Nanobody edits at the interface with a Pseudomonas DUF6957 family protein

Target, a DUF6957 family protein from Pseudomonas: MDLLPIVKIANRAGEPIAGVTMSSAPAVEEKLKRTSKPHCFVLAWIVIDVEEADILAPVGSHLLPMVMYGHHVVFDSTGRLKQGDAVLTQFATYYDARGIFETADTVHILLQQGFRKTAHMDTVRAAWAGTPGR

Starting nanobody (VHH): DVQLQASGGGSVQAGGSLRLSCVASQNLSNLNIMGWYRQVPGSQRERVALINKRGLWIAGSVEGRFTISRDNAKNSIYLQMNNLKPEDSAVYYCRADTPDGYWGQGTQVTVSS

This is the structural model for those sequences.
């Protein structure tokens, strides 16, 4: 695995941004239980604006040019990711800027403080190739 | 096919505001994502703002100054640009998720001093 793309993203300056607090996380999860969609709690996360992503190429897509890298999965409702795993998502379909980062298959609850950063599509593509357990 | 008509550009002093409009030839409910791009001569087009059916994305360089919205009754999306800076000067284009990738005619925004 090539760690350089992840390290380059992590070392860039970024804006701190709040997510879901630990105290509010149970209420957020209760709302999500009303849906059948999987959810995942994540600490130490980065929301990444992706430069040069061509998200309009698939006709009918709902994609935003954003991905999320989480250093520490706390809980995955499907059980596919274990506590302590890292995660790098596909493009988001929705982000509320308050800690809900949704992709086509999963709602990610971003716990506590994280960062918002920018990366080129090539860096993200390289990171996808090197990141297990997506 | 979808035709998009962008308008609302013009000249303004730094700190000023403009509102760009983009009218679609078809019902917006048939389009999953639309948005605004801008281009300075000699550079690649830069993504400024996107809106899908559930939410939006704003580029970091204009966060807090620009907002994107849609009005389904008018088949339009808008870009409200506040606190404009000289570096915002560009031709602004609207685009939607269509097979042809049609850009349409852009609208010039010029921000002075």

The site comprised the target's loop from Glu52 to Pro65 and the strand residues Asp49, Val50, Met66, Thr93, Tyr94, Glu102 and Arg116. All three of the nanobody's CDR loops contacted it, as did framework residues Tyr37 and Arg47. Numbering is sequential along each chain and follows no antibody scheme. Every structure and outcome described here was computed, and none was measured.

Round 1 made the edit Asn32→Asp in CDR1, where the asparagine hydrogen-bonded to the backbone of target Gly60 and lay against Gly60 and His62. The edit was predicted to diminish binding sharply, and no reliable complex emerged. Aspartate has nearly the same shape but is charged and lacks the amide hydrogen donor, so this loop probably needed a neutral partner.

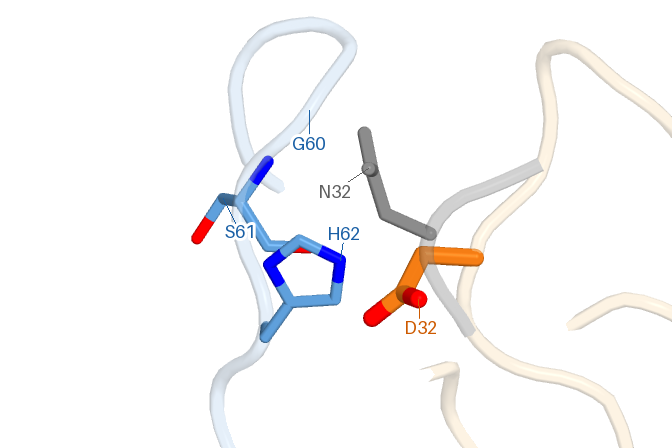
Asn32→Asp beside target Gly60, Ser61 and His62, with the old side chain gray, the new one orange and target residues blue. Only one of the repeated predictions is pictured each time, with dashes for its possible hydrogen bonds; only those that persist from model to model count as bonds in the text.

Round 2 combined Asn32→Tyr, Asn52→Met and Trp57→Met. Asn32 contacted target Gly60 and His62, while in CDR2 Asn52 hydrogen-bonded to the backbone of target His62 and Thr93. Trp57 hydrogen-bonded to target Asp49 and rested on Pro65 and Met66. The modelled interface deteriorated severely, leaving the nanobody's position uncertain. All three edits replaced hydrogen-bonding side chains, but their individual costs could not be separated.

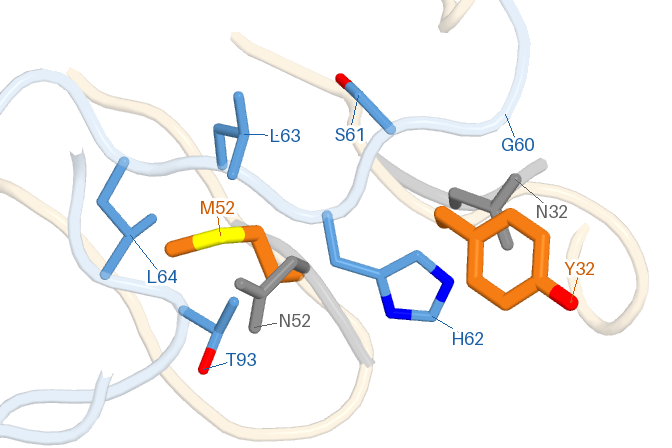
Asn32→Tyr and Asn52→Met, overlaid on the earlier pose, near target Gly60, His62 and Thr93.

Round 3 changed CDR2 with Arg54→Lys, Gly55→Ser and Trp57→Tyr. Arg54 lay against target Tyr94 and formed a salt bridge with Glu102, Gly55 grazed Tyr94, and Trp57 contacted Asp49, Pro65 and Met66. The set was expected to hurt binding greatly and gave no dependable pose. Positive charge and an aromatic ring were both retained, which suggested that exact side-chain shape mattered somewhere in this group.

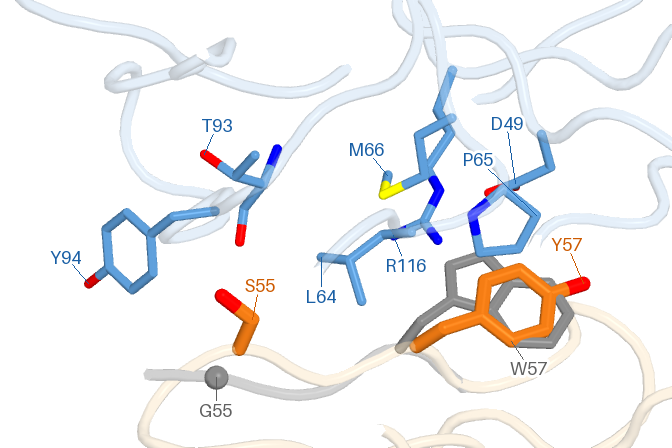
Trp57→Tyr and Gly55→Ser, overlaid on the earlier pose, near target Asp49, Pro65, Met66 and Tyr94.

Round 4 paired Ile33→Leu in CDR1 with Asp97→Ser and Pro99→Lys in CDR3. Ile33 rested on target Leu56, Asp97 only brushed Leu56, Gly60 and Ser61, and Pro99 sat against Val59. The modelled interface improved greatly, and this became the best design so far. Leu33 contacted target Ile55, Leu56 and Ser61, with a main-chain hydrogen bond to Ser61. Ser97 settled against Leu56, Gly60 and Ser61 and hydrogen-bonded to the backbone of the last two. Lys99 hardly reached Val59, while binder Asn52 gained packing with target His62. Leucine's different branching and the removal of an acid plausibly let the target loop fit closer, though no single edit could be credited.

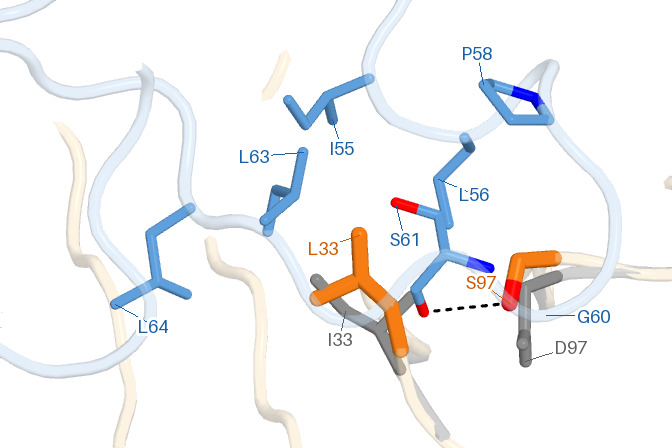
Ile33→Leu and Asp97→Ser near target Ile55, Leu56, Gly60 and Ser61.

Round 5 tested Asn52→Asp at the residue bonded to the backbone of target His62 and Thr93. Binding was predicted to weaken drastically, with no trustworthy placement of the nanobody. As at position 32, the likely cause was the exchange of a hydrogen-donating amide for a charge that backbone carbonyls would repel.

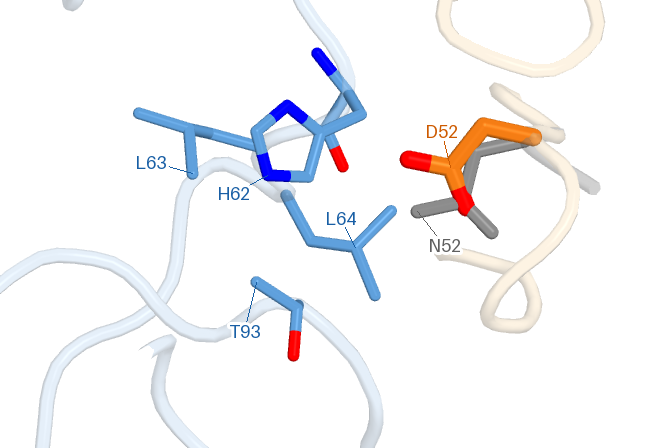
Asn52→Asp, overlaid on the earlier pose, near target His62 and Thr93.

In round 6, Thr98→Gly removed a CDR3 side chain that made only glancing contact with target Val59. The edit was predicted to boost binding and was carried forward. Main-chain hydrogen bonds appeared between binder Gly98 and target Leu56, and between binder Asp100 and target Ala57, although Ser97 lost its hold on target Gly60. Glycine's small size and flexibility probably allowed CDR3 to align with the target backbone.

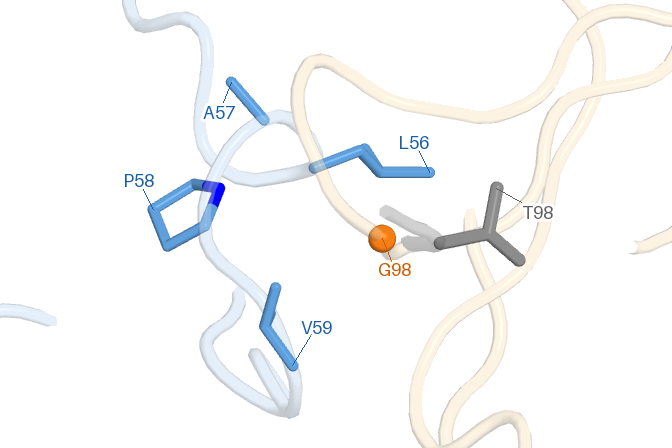
Thr98→Gly beside target Leu56, Ala57 and Val59.

Round 7 introduced Gly101→Thr at a CDR3 position on the fringe of target Leu56 and Ala57. The modelled interface deteriorated markedly. Thr101 merely skimmed Ala57, binder Asn32 lost its bond to target Gly60, and binder Leu33 and Leu50 both came away from target Leu56. These scattered losses suggested that the branched side chain altered the loop's conformation and shifted the wider fit.

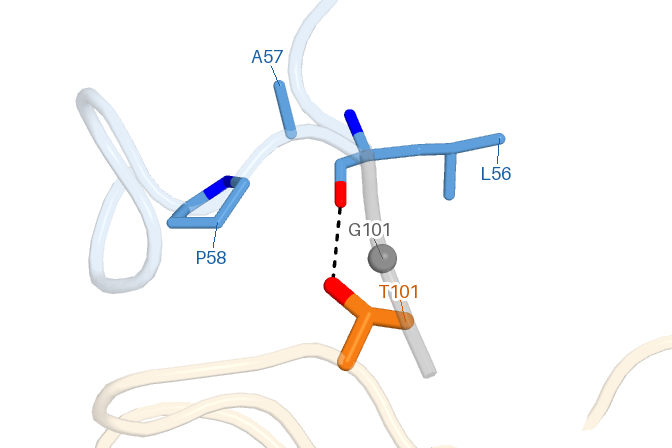
Gly101→Thr near target Leu56, Ala57 and Pro58.

Round 8 tried Gly55→Ser alone, where the glycine lightly touched target Tyr94. Predicted binding was essentially unchanged, and the edit was not kept. Ser55 lay against Tyr94 and hydrogen-bonded to the backbone of target Tyr95, but the contacts did not explain why this brought no gain. Its tolerance here pointed to the edits at binder positions 54 and 57 as the likelier liabilities in round 3.

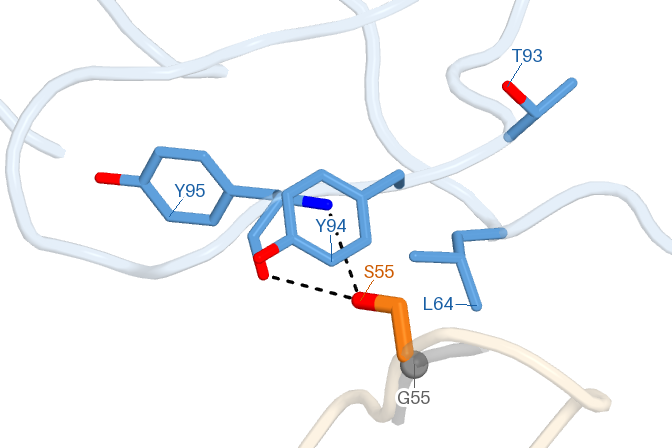
Gly55→Ser beside target Tyr94 and Tyr95.

Round 9 made the edit Ser97→Met. The serine nestled against target Leu56 and Ser61 and hydrogen-bonded to the Ser61 backbone. The change was expected to hurt binding badly, and the complex could not be modelled with confidence. Methionine lacks the hydroxyl and was probably too long for the space.

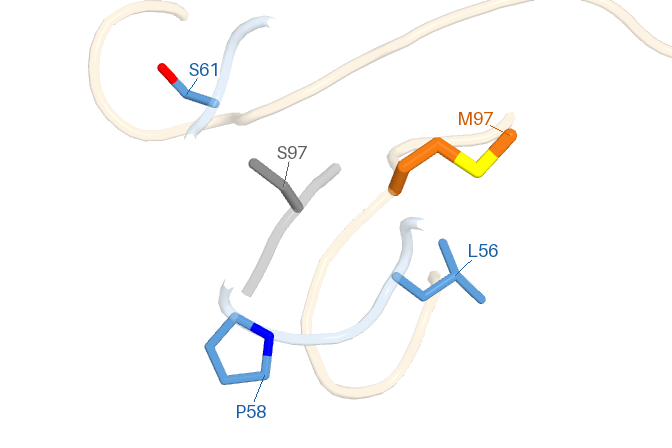
Ser97→Met near target Leu56, Pro58 and Ser61.

Round 10 combined Ala96→Ser, Gly98→Leu and Lys99→Phe in CDR3. Ala96 grazed target Leu56, Gly98 shared a main-chain hydrogen bond with it, and Lys99 brushed Ala57 and Val59. A steep decline in binding was predicted, with no reliable pose. Restoring a side chain at position 98 may have undone the close backbone approach, but the other edits could also have contributed.

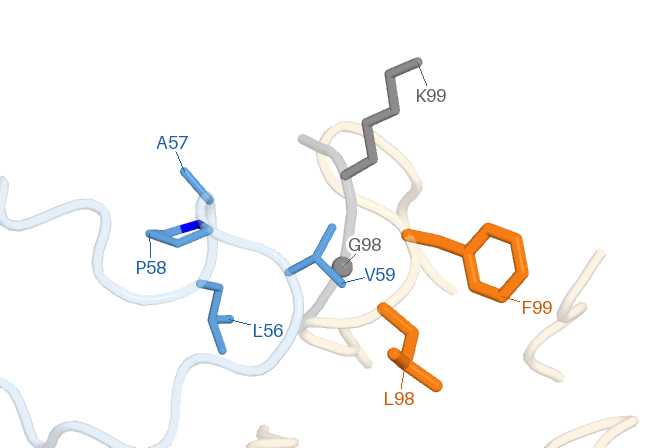
Gly98→Leu and Lys99→Phe near target Leu56, Ala57 and Val59.

Round 11 brought together Trp57→Tyr, Ile58→Leu and Asp100→Asn. Trp57 hydrogen-bonded to target Asp49 and covered Pro65 and Met66, Ile58 scarcely reached target Arg116, and Asp100 paired through its main chain with target Ala57. The trio was predicted to weaken binding greatly. Tyr57 lay against Asp49, Pro65 and Met66 but made no hydrogen bond to Asp49. The Leu58 backbone bonded to Arg116, and Asn100 kept the pairing with Ala57. The missing bond from tryptophan's ring nitrogen was a plausible cause, though it was not isolated.

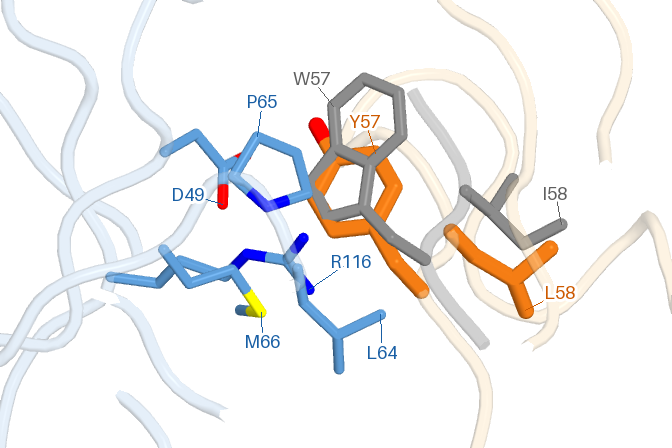
Trp57→Tyr and Ile58→Leu near target Asp49, Pro65, Met66 and Arg116.

Round 12 placed Ser97→Phe at the serine adjoining target Leu56 and Ser61. The modelled interface deteriorated sharply. Phe97 rested on target Ala57 instead, binder Leu33 lost target Ile55 and Leu56, and binder Asn32 lost its bond to target Gly60. New contacts from binder Asn32, Trp57 and Ile58 to target Ser61, Asp49 and Arg116, respectively, did not compensate. Together with the methionine result, this implied little room at position 97.

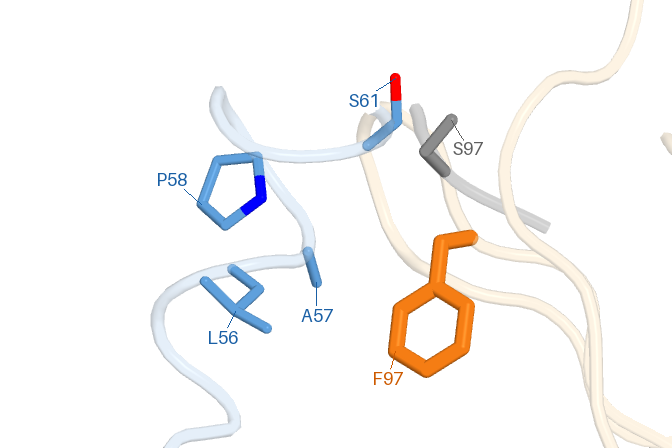
Ser97→Phe near target Leu56, Ala57 and Ser61.

In round 13, Arg54→Trp replaced the arginine that contacted target Tyr94 and Glu102. The edit was predicted to diminish binding severely, and no credible complex was obtained. Tryptophan could in principle stack on tyrosine, but it cannot form the salt bridge, and its rigid ring may have fitted poorly.

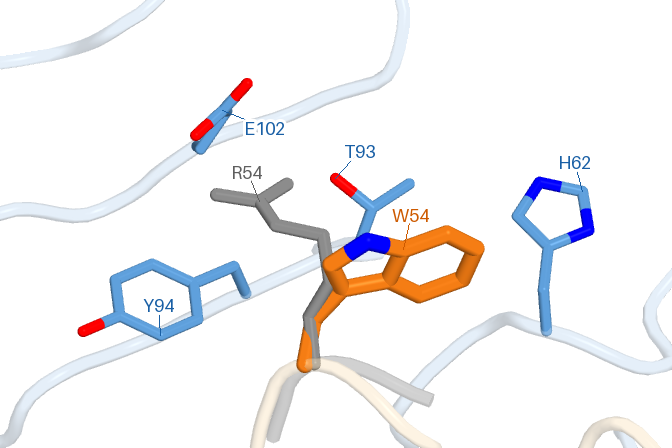
Arg54→Trp near target Tyr94 and Glu102.

Round 14 tested Gly98→Phe at the glycine paired with the backbone of target Leu56. This was expected to hurt binding. Phe98 lacked that bond and only skirted target Val59 and Gly60. Binder Asp100 also lost its bond to target Ala57, and binder Arg95 lost a salt bridge with target Asp54. As with threonine, a side chain here appeared to keep the two backbones apart.

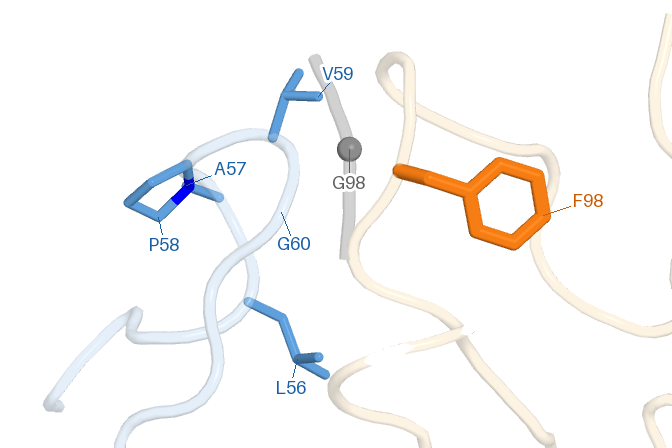
Gly98→Phe near target Leu56, Val59 and Gly60.

Round 15 shortened a CDR2 side chain with Leu50→Val, where the leucine lay against target Leu56 and Pro65. The edit was predicted to strengthen binding and joined the best design so far. Binder Val50 contacted target Ile55 instead, while Ser97 gave up its hydrogen bond to target Ser61. The smaller hydrophobic residue may have eased crowding, but the contacts alone did not account for the gain.

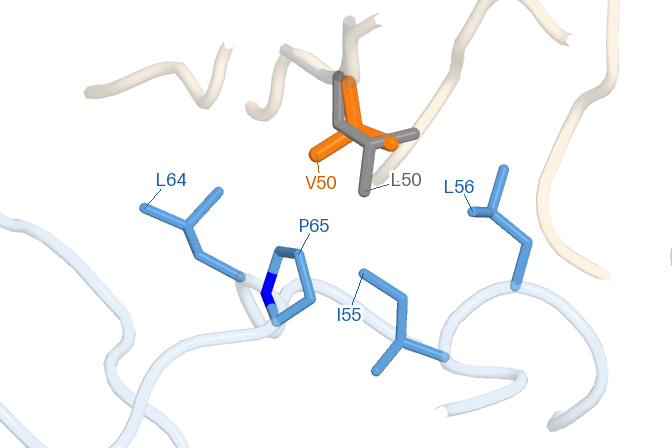
Leu50→Val near target Ile55, Leu56 and Pro65.

Round 16 made the edit Lys99→Ser at a residue in marginal contact with target Ala57 and Val59. The modelled interface deteriorated. Ser99 just grazed target Leu56, binder Ser97 shifted from Leu56 to target Ser61, and binder Asp100 lost its bond to target Ala57. Lysine may therefore have helped indirectly, by supporting the shape of CDR3.

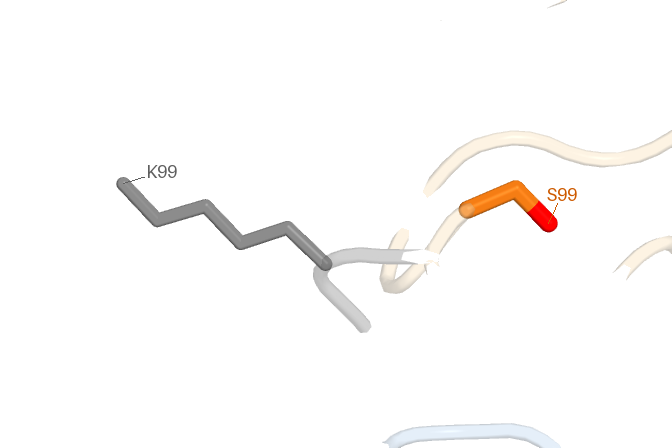
Lys99→Ser, with the old binder overlaid on the new pose and no target residue near enough to draw.

The best design overall came from round 15 and carried Ile33→Leu, Leu50→Val, Asp97→Ser, Thr98→Gly and Pro99→Lys. Its interface was modelled with confidence, and it was predicted to bind far better than the starting nanobody.

Final nanobody: DVQLQASGGGSVQAGGSLRLSCVASQNLSNLNLMGWYRQVPGSQRERVAVINKRGLWIAGSVEGRFTISRDNAKNSIYLQMNNLKPEDSAVYYCRASGKDGYWGQGTQVTVSS

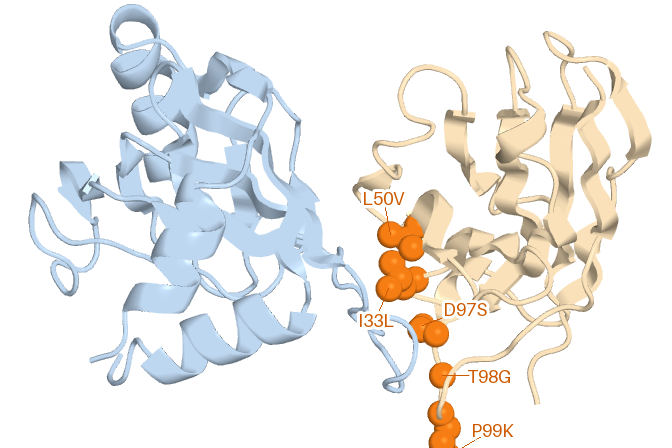
The whole final complex, with the target pale blue, the binder pale orange and side chains that differ from the start as orange spheres.

Overall, the predictions favored a binder that fitted closely around the target's Ile55 and Leu56 and hydrogen-bonded to the surrounding loop backbone. Binder Leu33 and a compact Val50 supplied hydrophobic contact, while the neutral amides Asn32 and Asn52 bonded to the backbone of target Gly60, His62 and Thr93. Binder Arg54 offered a positive charge to target Glu102, and Trp57 offered a hydrogen donor and a broad ring to target Asp49, Pro65 and Met66, although it was never edited alone. Binder Tyr37 and Arg95 on target Leu56, the Arg95 salt bridge to target Asp54, and binder Arg47 on the backbone of target Val50 and Ala53 completed the interface but went untested.

In CDR3, the predictions favored a small residue at 97, glycine at 98 and 101, and lysine over serine at 99, an arrangement in which the main chain paired with target Leu56 and Ala57. They disfavored acids at binder positions 32 and 52, tryptophan at 54, bulk at 97 or 98, and threonine at 101.